# Side-chain replacements in a nanobody against an Ignatzschineria PilZ domain protein

An aspartate sits in a loop of the PilZ domain-containing protein from Ignatzschineria, just past a strand bearing a pair of phenylalanines. Its negative charge faced the nanobody that served as the starting binder. Nothing here was measured at the bench: every structure and outcome came from a computational prediction.

Target sequence: MSNPKKIEAKFANASQVPQYYLPFLKNGGFFFNTDFPFQLNDLIILEITLPDGDPTPIKTEGRVALITAKTAETIHHITDHQGIGVAIEKEHHLLQTRINALLRMHEATTRS

Starting nanobody: QVQLQESGGGLVQPGGSLRLSCAASGRTYDTDVYSWFRQAPGKEREFVATANWDIGLKFYADSVQGRFTVSRDNAKNTVYLQMNSLKPEDTAVYYCAIFRNLRGEPNKRYWGQGTQVTVSS

Predicted starting complex, target first:
Amino acid sequence: MSNPKKIEAKFANASQVPQYYLPFLKNGGFFFNTDFPFQLNDLIILEITLPDGDPTPIKTEGRVALITAKTAETIHHITDHQGIGVAIEKEHHLLQTRINALLRMHEATTRS
Amino acid sequence: QVQLQESGGGLVQPGGSLRLSCAASGRTYDTDVYSWFRQAPGKEREFVATANWDIGLKFYADSVQGRFTVSRDNAKNTVYLQMNSLKPEDTAVYYCAIFRNLRGEPNKRYWGQGTQVTVSS
């Protein structure tokens, strides 16, 4: 009966991934900047395309784990943008492995 | 800091199409979220569509899903709402909005003046 929203997140370069990835969620997750009126625990169908040489989307599921609205207290945190944090529920080991490799490569490039 | 001007509204028959434009002038940011809202007489303003252009996120109200499409021009200063298969229920003033979400600043929303869309036989 639910009509879950689908998010197709196509990352063009590795520098975009740190802006969206939420490593502090137990299985990892993504922050999406949007004013669509999601609610907590909404089921999200995710298709993630990573810029690591494999253009095949990772198809998985997640749930809205946080909804942020800026307050003075939250302005300076990773979630100080208004949007949603989506916690990954499936394929999380594979996705985390690929994302961690991308983040390590990005850090090496920006340090040179 | 940003001004929005909608255009492209008008009178159209049921089943017809219109393309609304939202021209942004002044400063814009890659993280700006562009949205369309509408307000029919005697009703509250309602969400129609939203787009995040940084990674191409687009969401639509259920009532317009499959009929309406957001897009933008290459210069990134004009956003469009393509409205197909229009119904009398789509009659409203349509507003473009930017939701501005900058690190270290409170969120802000900027509105256009609106453009009238009338779907009538």

Numbering runs sequentially along each chain, without an antibody numbering scheme. Initially, the binder's Ser35 and Thr50 hydrogen-bonded to that aspartate, target Asp35, and its Arg109 formed a salt bridge with it. CDR2 covered a largely hydrophobic patch including target Ile7, Tyr20, Phe32 and Phe36, while CDR3 reached target Lys70, His81 and Gln82.

All replacements were in the binder. Each mutant was made from, and compared with, the incumbent, meaning the best design up to that point.

## Arg103Lys

The binder with Arg103Lys was predicted to bind less avidly than the incumbent. Neither side chain made steady target contact from this CDR3 position, and both are positive. Nearby, binder Asn107 stopped packing against target Lys70, so the cost may have been indirect.

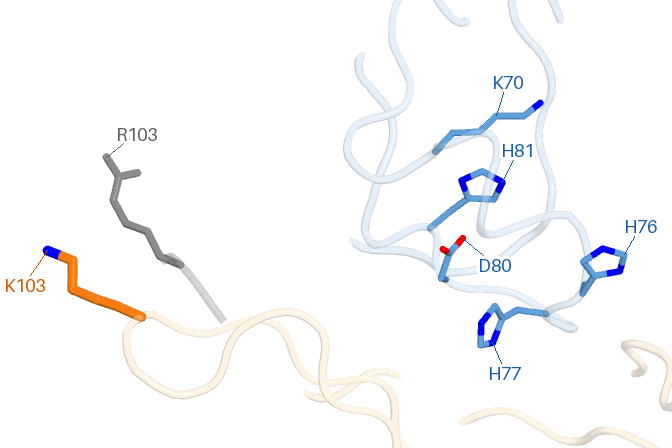
Arg103Lys near target Lys70, Asp80 and His81, with the old side chain gray, the new one orange and target residues blue. These views use one predicted model apiece and draw its polar contacts as dashes; the text counts only contacts that most of the models share.

## Leu57Glu and Lys108Arg

Per the model, binding after Leu57Glu and Lys108Arg moved downward. In CDR2, Glu57 still lay against target Phe32, but a carboxylate is probably a poorer partner than leucine for that ring. In CDR3, Arg108 grazed target Ile78, where lysine had made no steady contact. Backbone hydrogen bonds from binder Thr31 to target Asn33 and binder Tyr60 to target Lys5 disappeared.

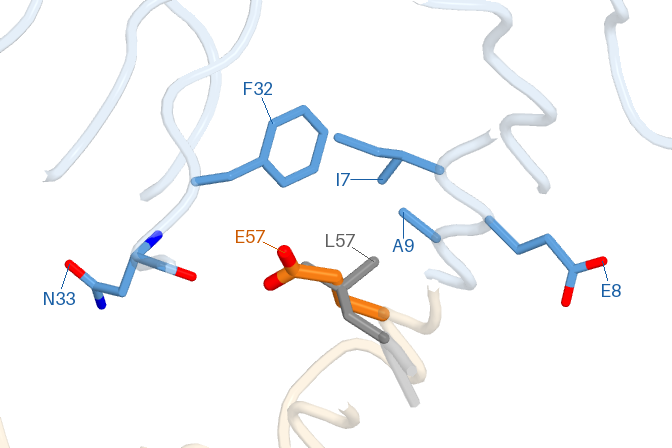
Leu57Glu beside target Ile7, Ala9 and Phe32.

## Leu57Trp

Leu57Trp amounted to a downgrade in predicted binding. Tryptophan reached beyond target Phe32 to Ile7, Ala9 and Thr34, and the binder's Ile55 and Lys58 gained backbone bonds to target Lys10 and Glu8. However, binder Ser35 lost its bond to target Asp35, and binder Thr31 and Asn52 lost theirs to target Asn33. The bulky ring apparently bought new contacts at the expense of existing ones.

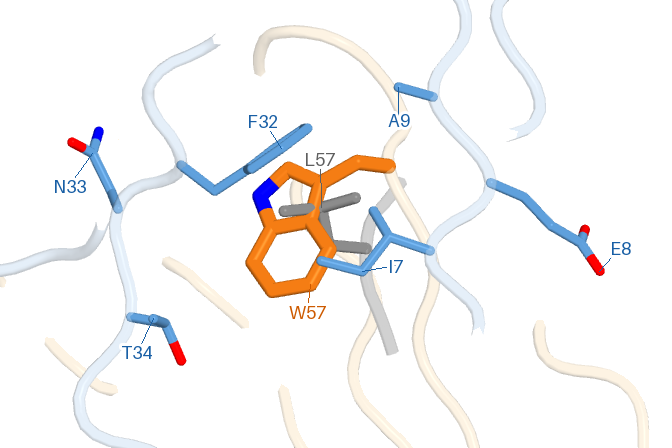
Leu57Trp among target Ile7, Ala9, Phe32 and Thr34.

## Asp54Lys and Ile55Phe

With Asp54Lys and Ile55Phe, the binder was expected to bind far less avidly than the incumbent. The model could not place it reliably. In CDR2, Asp54 had hydrogen-bonded to target Tyr20, while Ile55 had nestled against target Ala9, Tyr20 and Phe32. Losing a hydrogen-bond acceptor or crowding that recess could each have been responsible.

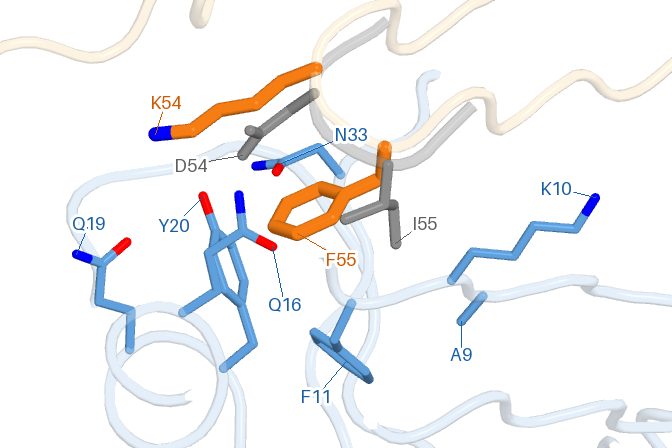
Asp54Lys and Ile55Phe near target Ala9, Phe11, Gln16 and Tyr20.

## Gly104Leu

Modelled binding after Gly104Leu moved neither clearly up nor down, and the incumbent stayed. This CDR3 position had no steady target contact with either residue, so the added hydrophobic surface seemingly found no partner. Elsewhere, binder Phe47 gained packing against target Asp35, and binder Thr31 lost its bond to target Asn33.

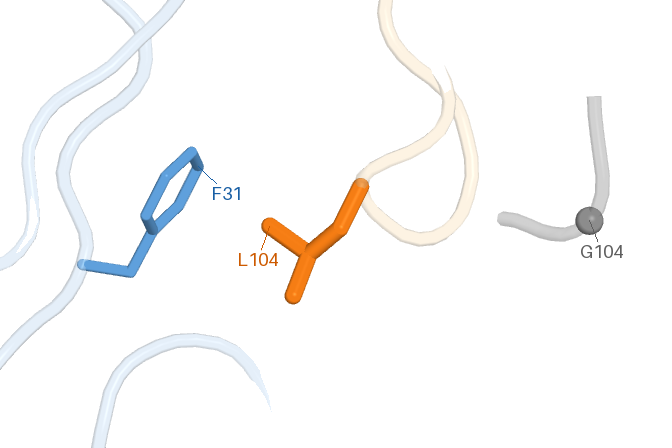
Gly104Leu and target Phe31, with the old binder laid onto the new pose.

## Phe99Leu, Gly104Thr and Arg109Glu

Phe99Leu, Gly104Thr and Arg109Glu together were a large downgrade to computed binding. No dependable complex emerged from these CDR3 changes. Phe99 had rested on target Gln82, and Gly104 had lacked a steady partner. The charge reversal was the likeliest culprit, although untested alone, since it replaced the salt-bridge partner of target Asp35 with another acid.

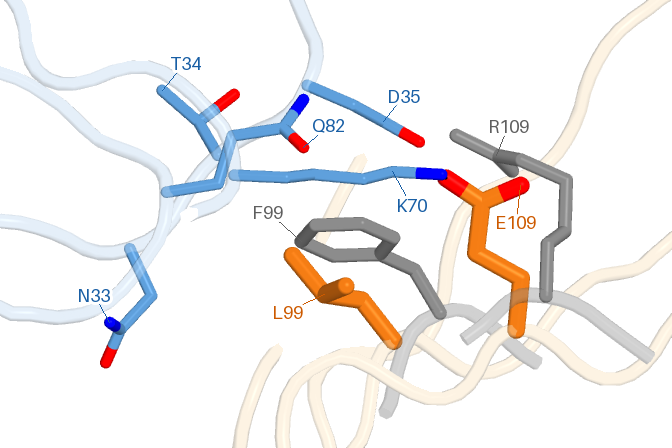
Phe99Leu and Arg109Glu near target Asp35, Lys70 and Gln82.

## Val33Lys and Thr50Gly

The mutant carrying Val33Lys and Thr50Gly was predicted to bind much less avidly than the incumbent. Lys33, in CDR1, kept valine's contact with target Asn33. Gly50, in CDR2, gave up both threonine's hydrogen bond to target Asp35 and its packing against target Phe36, possibly leaving a gap. The binder shifted, gaining backbone bonds to target Glu8 and Lys10 but losing those to target Lys5 and Asn33.

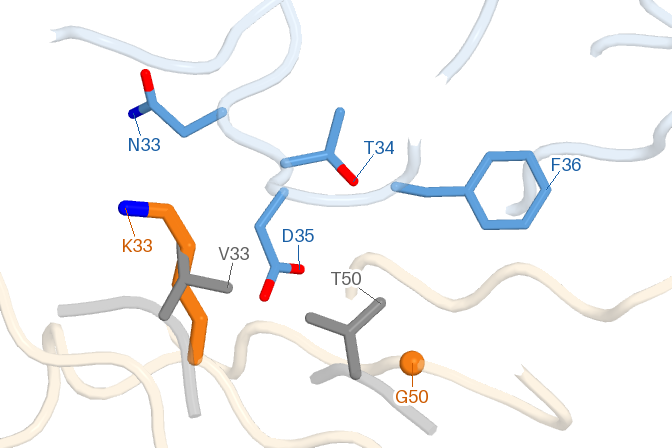
Val33Lys and Thr50Gly facing target Asn33, Thr34, Asp35 and Phe36.

## Pro106Val and Arg109Ser

After Pro106Val and Arg109Ser, predicted binding fell steeply. The binder's position became uncertain. Pro106 had only brushed target Lys70, though its rigidity may have shaped CDR3. Serine, short and neutral, could not reproduce the salt bridge between Arg109 and target Asp35. Either loss might have contributed.

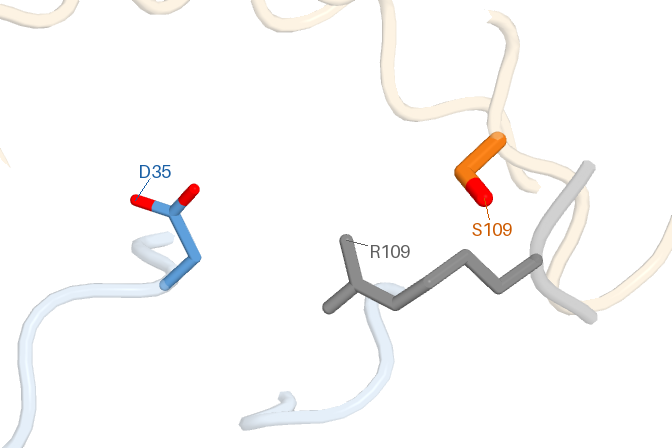
Arg109Ser opposite target Asp35.

## Ser35Gly, Leu57Gln and Asn101Asp

Ser35Gly, Leu57Gln and Asn101Asp made a severe downgrade in modelled binding. No trustworthy arrangement was found. The mutant removed a CDR1 hydroxyl that had bonded to target Asp35, made the partner of target Phe32 polar, and added negative charge where CDR3 had touched target His81 and Gln82. These effects could not be separated.

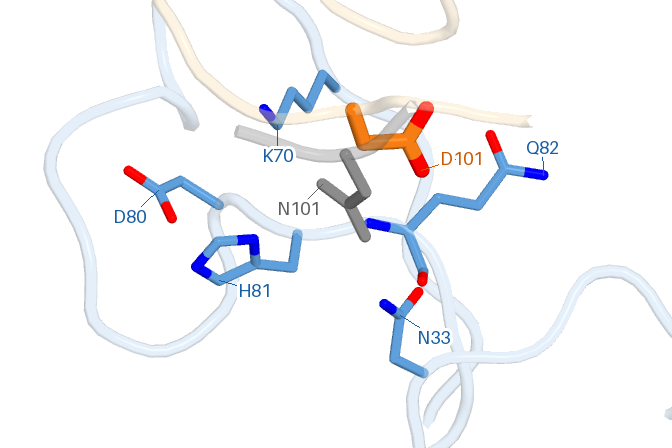
Asn101Asp near target Asp80, His81 and Gln82, with the mutant laid onto the earlier design's pose.

## Val33Pro, Ile55Val and Asn101Ser

The binder with Val33Pro, Ile55Val and Asn101Ser was expected to bind less avidly than the incumbent. Pro33 and Ser101 only skimmed the target where their predecessors had packed against it. Val55 kept target Tyr20 and gained Phe11 and a backbone bond to Lys10, but let go of Ala9 and Phe32. Binder Thr31 and Ser35 lost their hydrogen bonds, and binder Phe59 left target Ile7, suggesting a generally looser fit.

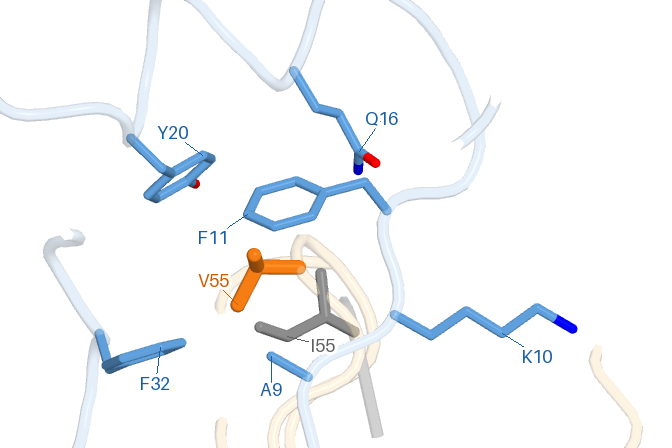
Ile55Val among target Ala9, Lys10, Phe11, Tyr20 and Phe32.

## Phe99Thr

Per the model, binding after Phe99Thr moved upward, and this mutant became the incumbent. Phenylalanine had leaned on target Gln82, whereas threonine hydrogen-bonded to target Asp35. A small hydroxyl donor plausibly suited the neighborhood of a carboxylate better than an aromatic ring did. Binder Thr31 lost its backbone bond to target Asn33, so that bond seemed dispensable.

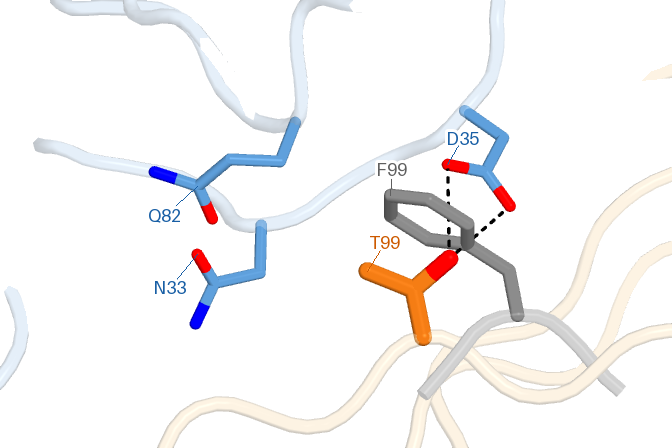
Phe99Thr near target Asn33, Asp35 and Gln82.

## Ser35Arg, Asp54Asn and Phe59Leu

Ser35Arg, Asp54Asn and Phe59Leu were a major downgrade to predicted binding. The model settled on no reliable complex. Ser35 had fitted closely against target Asp35, perhaps leaving no room for arginine despite its complementary charge. Asp54 had bonded to target Gln16 and Tyr20, and Phe59 had spanned target Lys5, Ile7, Phe36 and Phe38. Any of the three disturbances could have mattered.

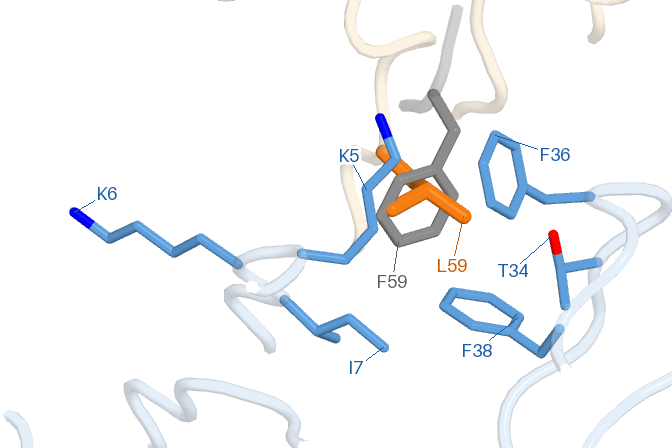
Phe59Leu beside target Lys5, Ile7, Phe36 and Phe38.

## Phe59Met and Asn101Gln

With Phe59Met and Asn101Gln, the binder was predicted to bind more avidly than the incumbent, which it replaced. Flexible, hydrophobic methionine retained phenylalanine's packing partners. Asn101 had no steady contact in the incumbent, but the longer glutamine reached target Asn33. Binder Ile55 gained a backbone bond to target Lys10, while binder Thr99 lost its bond to target Asp35. Glutamine's reach may have helped, though neither replacement was tested alone.

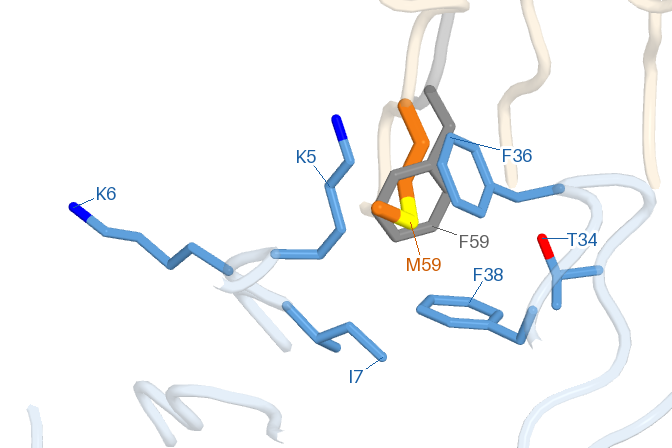
Phe59Met beside target Lys5, Ile7, Phe36 and Phe38.

## Asn52Gly and Gly56Ala

Computed binding after Asn52Gly and Gly56Ala dropped sharply. The complex could not be modelled with confidence. Asn52 had hydrogen-bonded to target Tyr20 in the incumbent, which a glycine lacks the side chain to do. Gly56 had only grazed target Glu8, but glycine permits backbone angles that alanine disfavors, so CDR2 may also have been distorted.

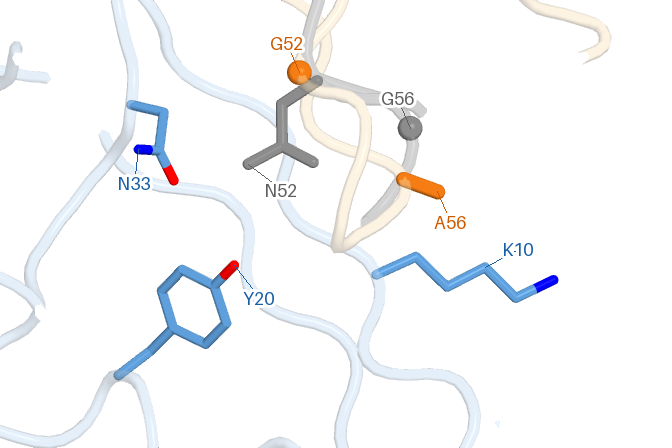
Asn52Gly and Gly56Ala near target Lys10, Tyr20 and Asn33.

## Thr50His, Ile55Gln and Met59Phe

Thr50His, Ile55Gln and Met59Phe were an upgrade to predicted binding and were carried forward. Thr50 had made only glancing contacts in the incumbent, whereas His50 packed against and hydrogen-bonded to target Thr34. Gln55 kept isoleucine's contacts with target Lys10, Phe11, Tyr20 and Phe32, gave up Ala9, and added bonds to the backbone of target Phe31 and Asn33. Phe59 returned with the same partners as methionine.

The binder shifted, its Gly56 and Lys58 pairing with the backbone of target Lys10 and Glu8, and its Asn52 bonding to the backbone of target Asn33. Binder Val33 and Ser35 lost their contacts. Better-satisfied backbone groups could explain the gain, but the credit belonged to the combination.

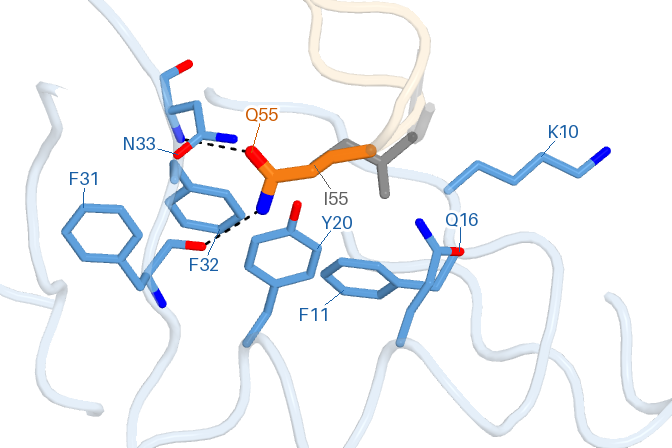
Ile55Gln among target Lys10, Phe11, Tyr20, Phe31, Phe32 and Asn33.

## Leu57Phe, Leu102Phe and Arg109Tyr

The mutant with Leu57Phe, Leu102Phe and Arg109Tyr was expected to bind far less avidly than the incumbent. Phe57 added target Thr34 to leucine's partners, Ile7 and Phe32, and Phe102 preserved a backbone bond to target Lys70. Tyr109, however, scarcely reached target Asp35, and the lost salt bridge was a likely cause. Binder Asp62 also lost its salt bridge to target Lys5, while binder Phe59 and Asn107 stopped packing against target Ile7 and Lys70, respectively.

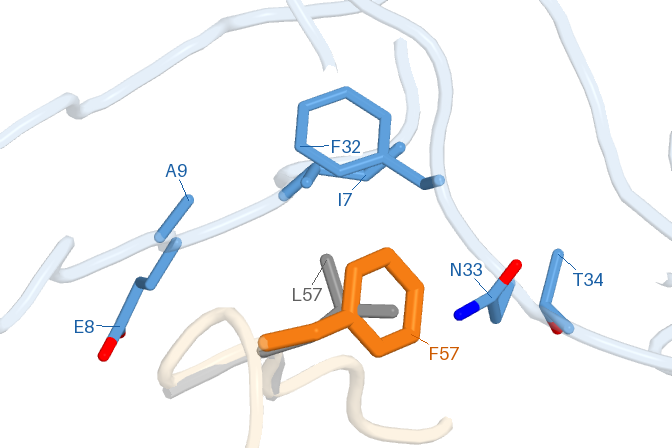
Leu57Phe beside target Ile7, Phe32 and Thr34.

## The resulting design

The best design overall carried Thr50His, Ile55Gln, Phe99Thr and Asn101Gln, with Phe59 restored. Its predicted binding was far better than the starting nanobody's, and its interface was modelled confidently.

Final nanobody: QVQLQESGGGLVQPGGSLRLSCAASGRTYDTDVYSWFRQAPGKEREFVAHANWDQGLKFYADSVQGRFTVSRDNAKNTVYLQMNSLKPEDTAVYYCAITRQLRGEPNKRYWGQGTQVTVSS

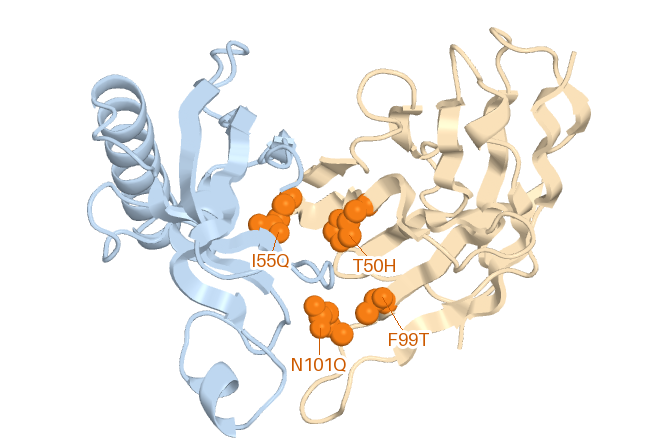
The whole final complex, with the target pale blue, the binder pale orange and side chains that differ from the start as orange spheres.

## What this target wants from a binder

Around target Asp35, the predictions favored Arg109 for a salt bridge and Thr99 as a small hydrogen-bond donor; both engaged it in the final complex. Phe99Thr was the only improvement traced to a single replacement.

In CDR2, they favored side chains that could both pack and hydrogen-bond: His50 at target Thr34, and Gln55 between the target's aromatic rings and backbone. Asn52 and Asp54 supplied bonds to target Asn33, Gln16 and Tyr20, while binder positions 55, 56 and 58 paired with the target strand bearing Glu8 and Lys10. Hydrophobic packing was served by Leu57 on target Ile7 and Phe32, and by phenylalanine or methionine at binder position 59 against target Phe36 and Phe38. At the edges, binder Asp62 paired with target Lys5, and binder Gln101 and Asn107 met target His81, Gln82 and Lys70.

The predictions disfavored tryptophan at binder position 57 and lysine at 103. They also disfavored every mutant that removed Arg109, otherwise replaced Leu57, altered Ser35 or Asp54, or put glycine at 50 or 52, although those replacements always came with others and their individual costs remained uncertain.